Designing a minibinder against a Shewanella Hpt domain

A phenylalanine, with leucine and isoleucine side chains nearby, marks one helical face of the Hpt domain-containing protein from Shewanella, the target of this run.

Target sequence: MTPIESVILDRNILISLIGDDPQEIADFQHQFIAQAQQSLKKLAMDFNQADFNGVKQEAHFLKTSAKAIGALQVSDILQSIEHAAIAHDKATTKSLILSLKHALQSLIGAIQQ

Starting 66-residue minibinder: MKKLEKVFKEMKKYLIKQAIGSKLTKKFEKYFKNGDYERAIKFFEILSEDNFDKEEYIKLFRKLIQ

Computed backbone of the complex, before any changes:
């Protein structure tokens, strides 16, 4: 993995997709945060039920949105969750879901700056 | 043209398989309809999984808009 993949928020990515309207950017960012908080709950629930297909599908769903807003650290963790879930790697999946929680907290801080 | 539209529709289908949301899909369609092909390409580059099919779609699309 490269240092670029650990960027908390690359603001230029969303600008390159939808333009530089501050209100539209903020709307996409806030919509993502709400979606991500719901996805984190779903991931934890699916993991606790040993539903690795559910974990994979939810991580994949959220990853595309994370890429769009430039949340590259979150996106990288979600990709790792997908791979760990496909492998049925219980310990790695749990660790990555916890990492996702912390990365989302960092992202929220970065968006609010 | 019709060939460019066909390639675009395949690119859109590919993005939909990667679970982009309807709001982003509509932006992608709007860029193509308005002839903003460079933004449409950048959209596809950023949101697609990195693989051989992605690169082939981009290559074909760029060739057709020359």
């Amino acid at each position: 993995m490269t240092p670029i993949e650990s960027v908390i928020l690359d603001r230029n990515i969303l600008i390159s997709l939808i333009g530089d309207d501050p209100q539209e950017i903020a709307d996409f960012q806030h919509q993502f945060i709400a979606q991500a908080q719901q996805s984190l709950k779903k991931l934890a629930m699916d993991f606790n039920q040993a539903d690795f297909n559910g974990v994979k599908q939810e991580a994949h769903f959220l990853k595309t949105s994370a890429k769009a807003i430039g949340a590259l650290q979150v996106s990288d963790i979600l990709q790792s969750i997908e791979h760990a879930a496909i492998a049925h790697d219980k310990a790695t999946t749990k660790s990555l879901i916890l990492s996702l929680k912390h990365a989302l907290q960092s992202l929220i801080g970065a968006i609010q700056q | 043209m019709k060939k460019l539209e066909k390639v675009f529709k395949e690119m859109k289908k590919y993005l939909i398989k990667q679970a982009i949301g309807s709001k982003l899909t509509k932006k992608f369609e709007k860029y193509f309809k308005n002839g903003d092909y460079e933004r449409a390409i950048k959209f596809f580059e950023i949101l697609s999984e990195d693989n051989f099919d992605k690169e082939e779609y981009i290559k074909l699309f760029r060739k057709l808009i020359q």

Nothing was tested at the bench; all structures and binding effects were computed. Each round modified the best design so far, the parent, which was replaced only when predicted binding improved.

Round 1 changed leucine 24 to valine, arginine 39 to isoleucine and isoleucine 46 to methionine, and predicted binding was weaker. Neither parent nor variant docked reliably, so contacts could not explain it.

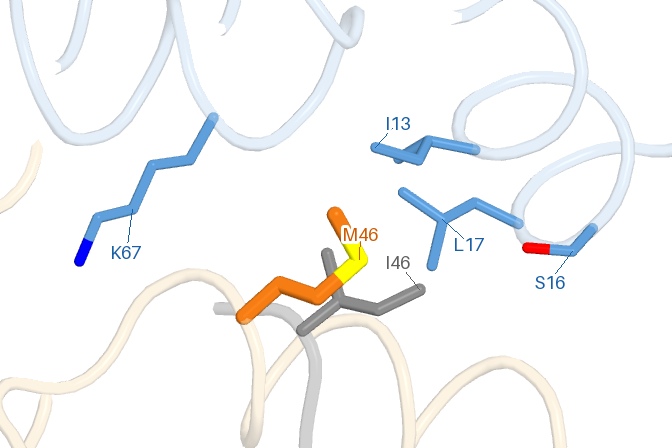
Isoleucine 46 to methionine, old side chain gray and new orange, with target Ser16, Leu17 and Lys67 in blue. In every panel, a dashed line is a polar contact in that particular model; the discussion ignores those that don't recur across predictions.

In round 2, glutamine 18 to histidine, alanine 19 to methionine and lysine 27 to glutamate were computed to be unfavorable. There was still no dependable complex to interpret.

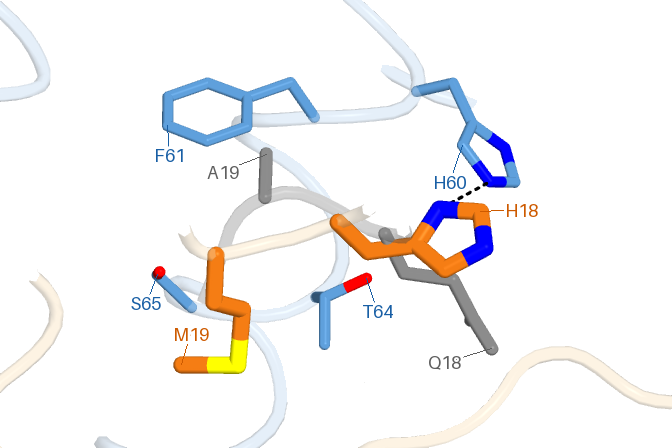
Glutamine 18 to histidine and alanine 19 to methionine by target Phe61 and Ser65, with the parent overlaid on the new pose.

Round 3 combined lysine 42 to arginine, phenylalanine 43 to isoleucine and phenylalanine 52 to proline, and predicted binding was far stronger. A defined interface appeared. In the binder's third helix, Arg42 hydrogen-bonded to the backbone of target Ser16, and Ile43 made a nonpolar contact with target Leu17. Binder Pro52 had no lasting contact, though it may have stiffened its loop. Their contributions could not be separated, and all three were carried forward.

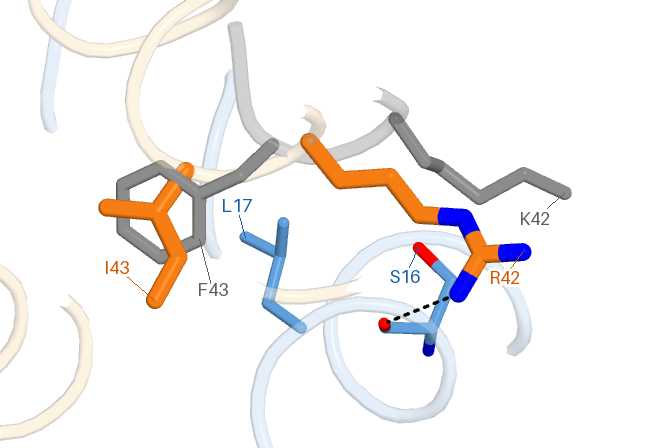
Lysine 42 to arginine and phenylalanine 43 to isoleucine beside target Ser16 and Leu17.

Round 4 tried isoleucine 16 to valine, leucine 24 to lysine, arginine 42 to lysine and glutamate 49 to aspartate; predicted binding was much weaker. Docking became uncertain. Binder Leu24 had rested on target Phe28, probably a poor neighbor for a charge, and one of the preceding substitutions was undone.

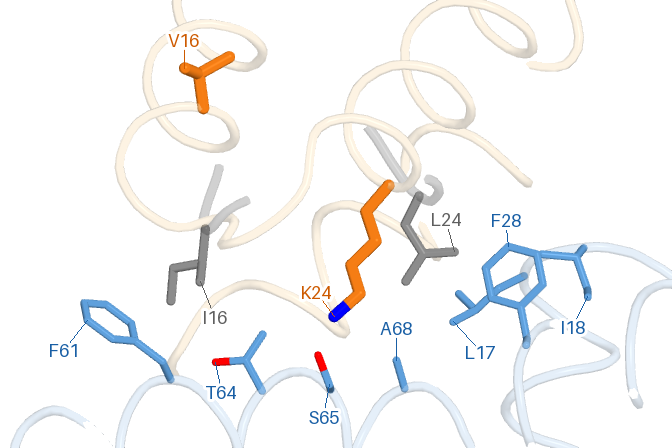
Leucine 24 to lysine and isoleucine 16 to valine, overlaid on the parent's pose, with target Phe28 and Thr64.

Isoleucine 16 to tyrosine, isoleucine 20 to valine and arginine 39 to proline, in round 5, were computed to be strongly unfavorable. Binder Ile20 had reached target Phe28, Gln31, Phe32 and Ser65, whereas the smaller valine kept only Ser65. Tyrosine lost the contact with target Thr64, and proline may have disturbed the third helix.

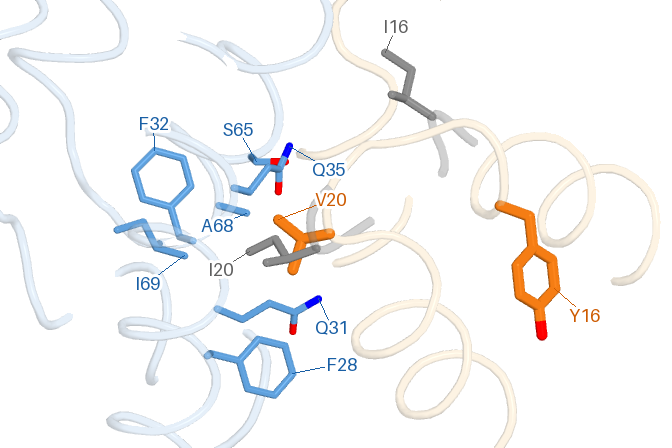
Isoleucine 20 to valine and isoleucine 16 to tyrosine with target Phe28, Phe32 and Ser65.

Round 6 changed glutamine 18 to leucine, lysine 23 to arginine, tyrosine 31 to phenylalanine and arginine 42 to methionine, leaving predicted binding far weaker. No reliable pose remained. Phenylalanine and methionine could not reproduce the side-chain hydrogen bonds to the target backbone at Leu17 and Ser16, but the responsible substitution was unclear.

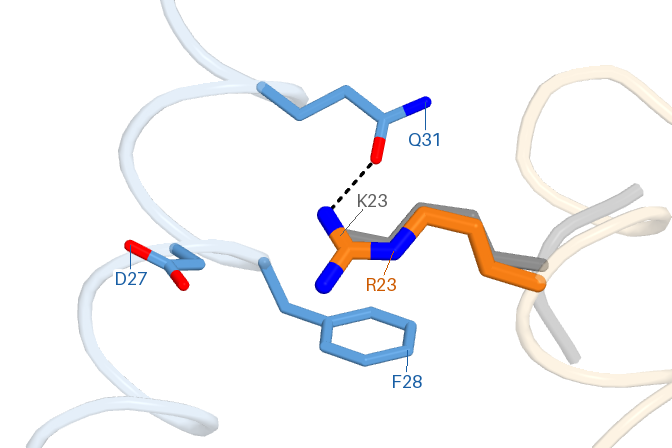
Lysine 23 to arginine near target Asp27, Phe28 and Gln31.

In round 7, isoleucine 16 to valine and isoleucine 46 to leucine were computed to be highly unfavorable. Binder Ile46 had spanned target Leu17 and Ala68, but leucine touched only Ala68, and valine let go of target Thr64. Shape apparently mattered even among similar hydrophobic residues.

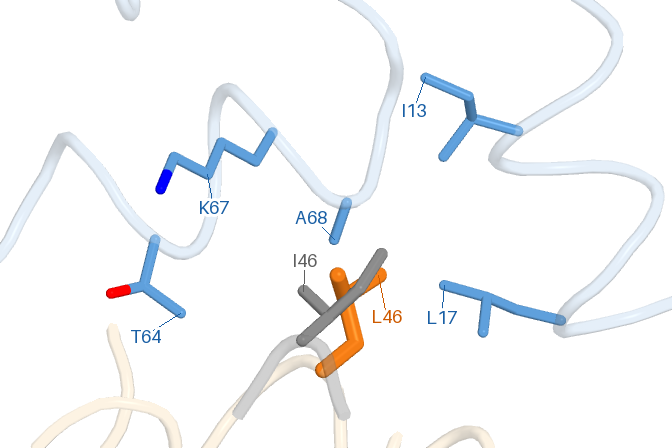
Isoleucine 46 to leucine with target Leu17 and Ala68.

With leucine 24 to threonine, lysine 27 to arginine and glutamate 49 to leucine in round 8, predicted binding was much weaker. The binder could not be placed confidently. The original residues had, respectively, covered target Phe28 and formed salt bridges with target Glu24 and Lys67.

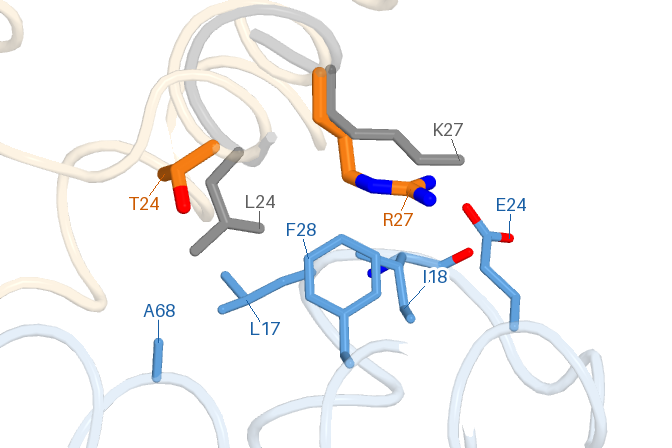
Lysine 27 to arginine and leucine 24 to threonine, overlaid on the parent's pose, with target Glu24 and Phe28.

Round 9 took tyrosine 31 to leucine, arginine 39 to serine and arginine 42 to histidine, a set computed to be very unfavorable. The pose was again unresolved. All three positions had faced target Ser16 or Leu17, and histidine perhaps lacked arginine's reach.

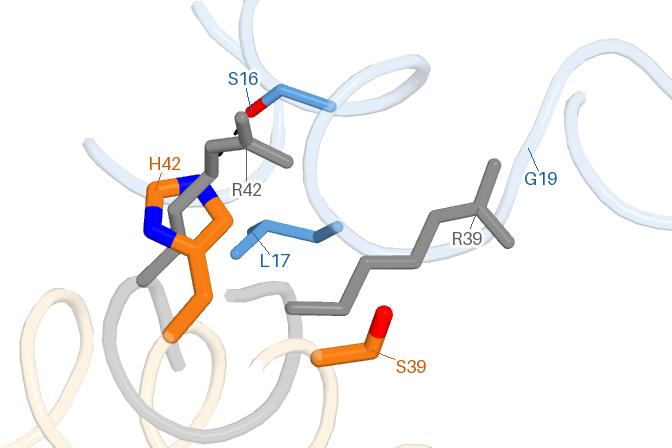
Arginine 42 to histidine and arginine 39 to serine near target Ser16, Leu17 and Gly19.

Round 10 brought glutamine 18 to leucine, leucine 24 to isoleucine, tyrosine 31 to leucine and glutamate 49 to aspartate, and predicted binding weakened sharply. The target's Phe28 contact and Lys67 salt bridge survived, but hydrogen bonds to its Leu17 backbone and Gln31 disappeared. New contacts formed too, leaving the size of the loss unexplained.

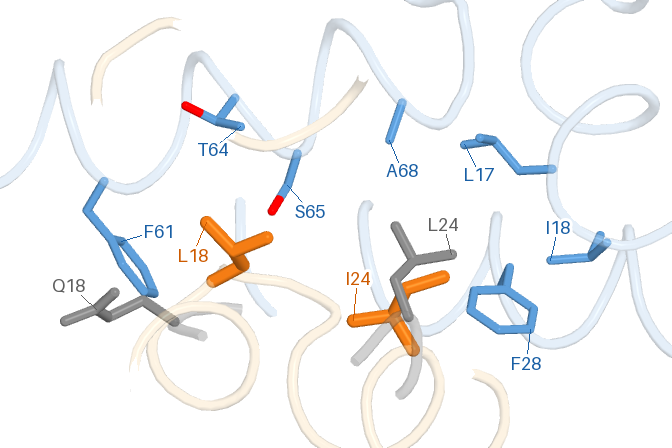
Leucine 24 to isoleucine and glutamine 18 to leucine with target Phe28, Phe61 and Thr64.

Leucine 24 to asparagine, lysine 27 to arginine, arginine 39 to methionine and glutamate 49 to proline made predicted binding far weaker in round 11. No trustworthy complex emerged. Offering an amide to target Phe28 and removing the acid paired with target Lys67 were plausible costs.

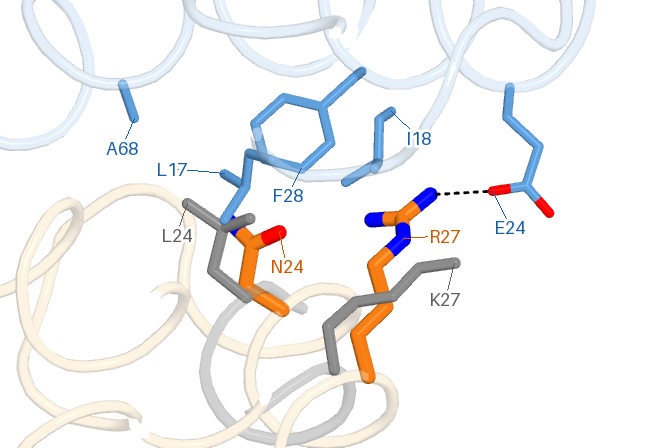
Lysine 27 to arginine and leucine 24 to asparagine near target Glu24 and Phe28.

In round 12, alanine 19 to serine, isoleucine 46 to glutamine and aspartate 50 to histidine were computed to be unfavorable. Serine gained hydrogen bonds to target Gln35 and Ser65, and histidine retained one to target His60. Glutamine, however, put a polar group against target Leu17 and Ala68, probably at a desolvation cost, and binder Ile20 slipped off target Phe32.

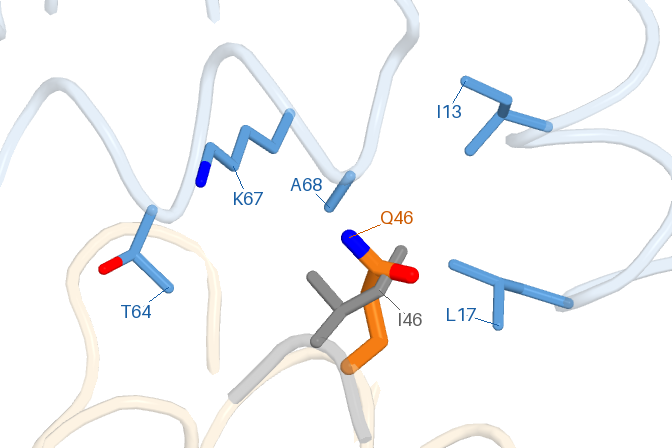
Isoleucine 46 to glutamine beside target Leu17 and Ala68.

Round 13 paired lysine 23 to leucine with leucine 24 to phenylalanine, and predicted binding was stronger. Binder Leu23 gave up a hydrogen bond to target Gln31 but still lay against it and Phe28. Binder Phe24 touched target Leu14 and Ala68 as well as Phe28, suggesting that the ring filled this hydrophobic surface more completely. Both joined the parent.

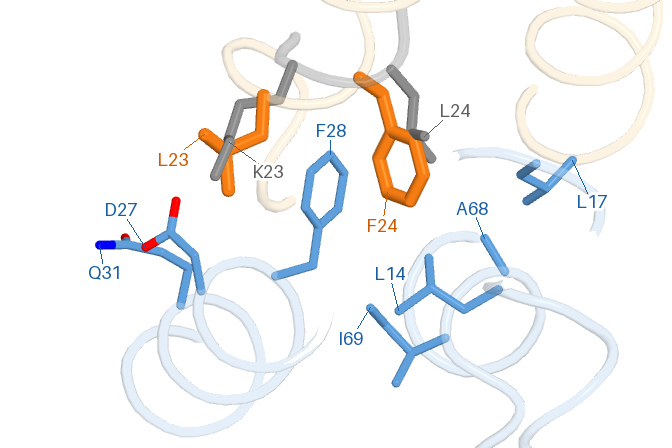
Leucine 24 to phenylalanine and lysine 23 to leucine with target Leu14, Phe28, Gln31 and Ala68.

Round 14 changed isoleucine 20 to alanine, leucine 23 to alanine, arginine 42 to tyrosine and glutamate 49 to isoleucine, and was computed to be strongly unfavorable. The alanines surrendered most of the packing on target Gln31 and Phe32. The hydrogen bond to target Ser16 and salt bridge to target Lys67 gave way to simple contact.

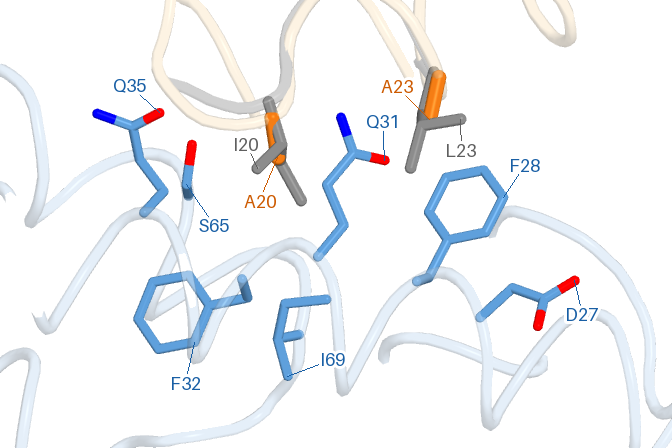
Isoleucine 20 to alanine and leucine 23 to alanine facing target Phe28, Gln31 and Phe32.

After alanine 19 to leucine, isoleucine 20 to threonine and isoleucine 43 to leucine in round 15, predicted binding was much weaker. Binder Leu43 still met target Leu17, but binder Thr20 left target Gln31 and Phe32. Binder Leu19, perhaps too bulky, traded target Phe61, Leu62 and a hydrogen bond to Ser65 for contact with Thr64.

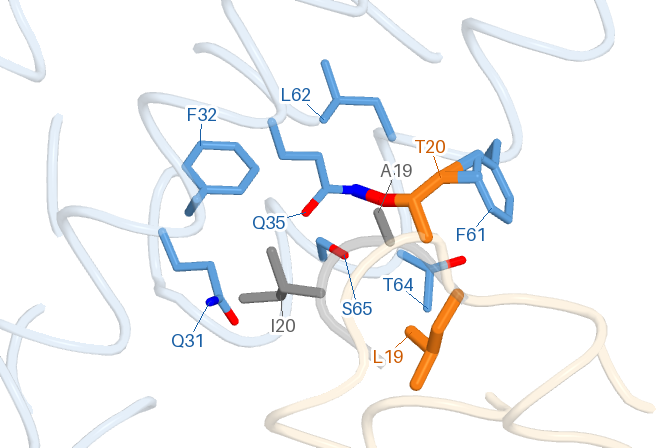
Alanine 19 to leucine and isoleucine 20 to threonine with target Phe32, Phe61 and Thr64.

Round 16 tried leucine 23 to asparagine, phenylalanine 24 to isoleucine, tyrosine 31 to valine and arginine 42 to serine; predicted binding was weaker. Asparagine added hydrogen bonds to target Asp27 and Gln31. These apparently could not offset the other positions' lost contacts with target Leu14, Ala68, Leu17 and Ser16.

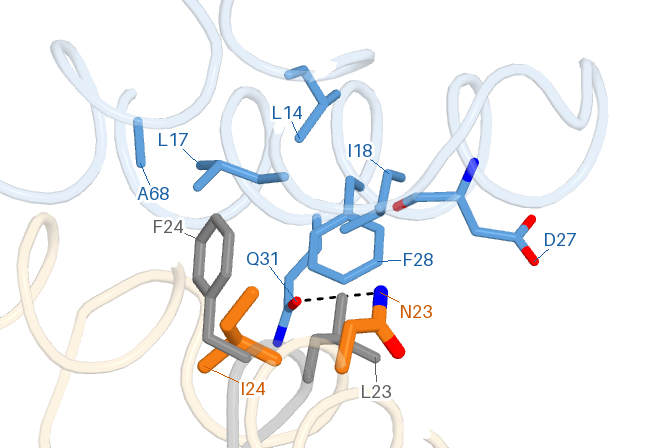
Leucine 23 to asparagine and phenylalanine 24 to isoleucine near target Leu14, Asp27, Phe28 and Gln31.

In round 17, methionine 1 to serine, glutamine 18 to glycine, isoleucine 20 to leucine and tyrosine 31 to alanine were computed to be favorable. Binder Leu20 added target Phe28 to its Gln31 and Phe32 contacts, and binder Phe24 gained target Leu17 and Ile18. The other three new residues made no persistent contact. Closer packing may have outweighed the lost hydrogen bonds to target Leu17 and Ser65, and the tyrosine was dispensable here. All four were kept.

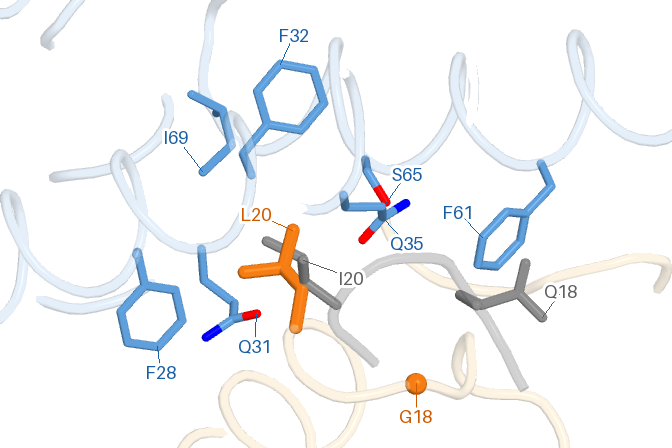
Isoleucine 20 to leucine and glutamine 18 to glycine with target Phe28, Phe32 and Phe61.

Leucine 23 to phenylalanine, arginine 42 to serine and isoleucine 43 to serine, in round 18, made predicted binding far weaker. The binder no longer docked convincingly. Serines were probably too short to hold target Ser16 and Leu17, while the ring's effect beside target Phe28 could not be judged.

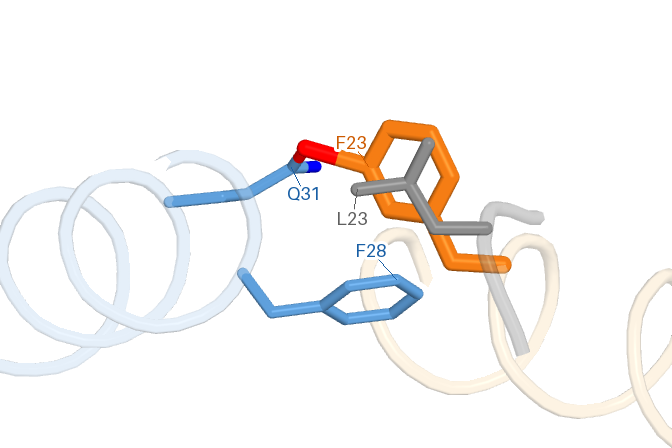
Leucine 23 to phenylalanine by target Phe28 and Gln31.

Round 19 changed leucine 23 to aspartate and lysine 27 to phenylalanine, a pair computed to be unfavorable. Aspartate lost target Gln31 and set a charge beside Phe28. Phenylalanine preserved packing on target Ile18 and Phe28 but could not replace the salt bridge to target Glu24.

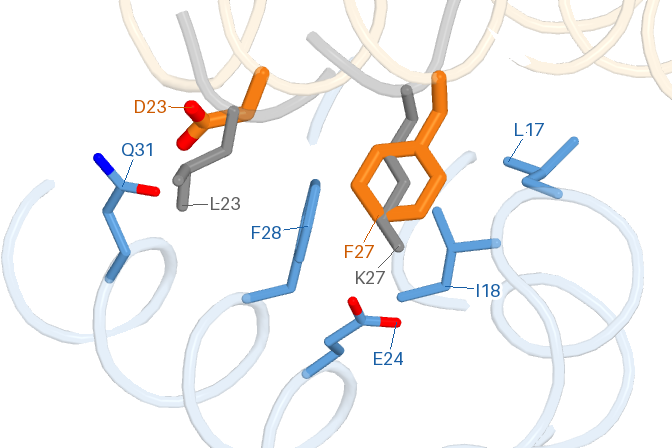
Lysine 27 to phenylalanine and leucine 23 to aspartate with target Glu24, Phe28 and Gln31.

The best design came from round 17 and included the substitutions of rounds 3 and 13. Its interface was confidently modelled, and its predicted binding was far stronger than the start's.

Final sequence: SKKLEKVFKEMKKYLIKGALGSLFTKKFEKAFKNGDYERAIRIFEILSEDNPDKEEYIKLFRKLIQ

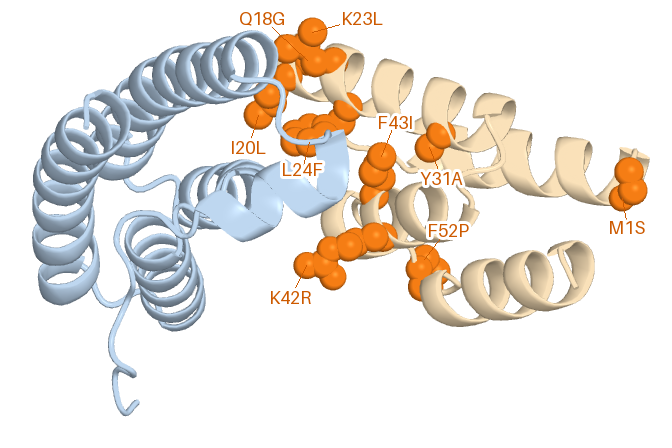
The final complex, target pale blue and binder pale orange, with side chains that differ from the start as orange spheres.

The predictions favor two binder helices covering the target's hydrophobic patch around Phe28 and Leu17. On one, binder Leu20, Leu23 and Phe24 surround target Phe28, flanked by a small Ala19 and by Lys27, which pairs with target Glu24. On the other, binder Arg39 and Arg42 hydrogen-bond to target Ser16, while the aliphatic Ile43, Ile46 and Leu47 together cover target Leu17 and Ala68. At the edges, binder Ile16 meets target Thr64 and binder Asp50 hydrogen-bonds to target His60. Substitutions always came in groups, so single-position preferences remain inferences. Still, the predictions disfavor small or polar residues at binder positions 20, 24, 43 and 46, replacing Ile16 or Arg42, and removing the charges at positions 27 and 49. They favor preserving hydrophobic fit over adding hydrogen bonds at its expense.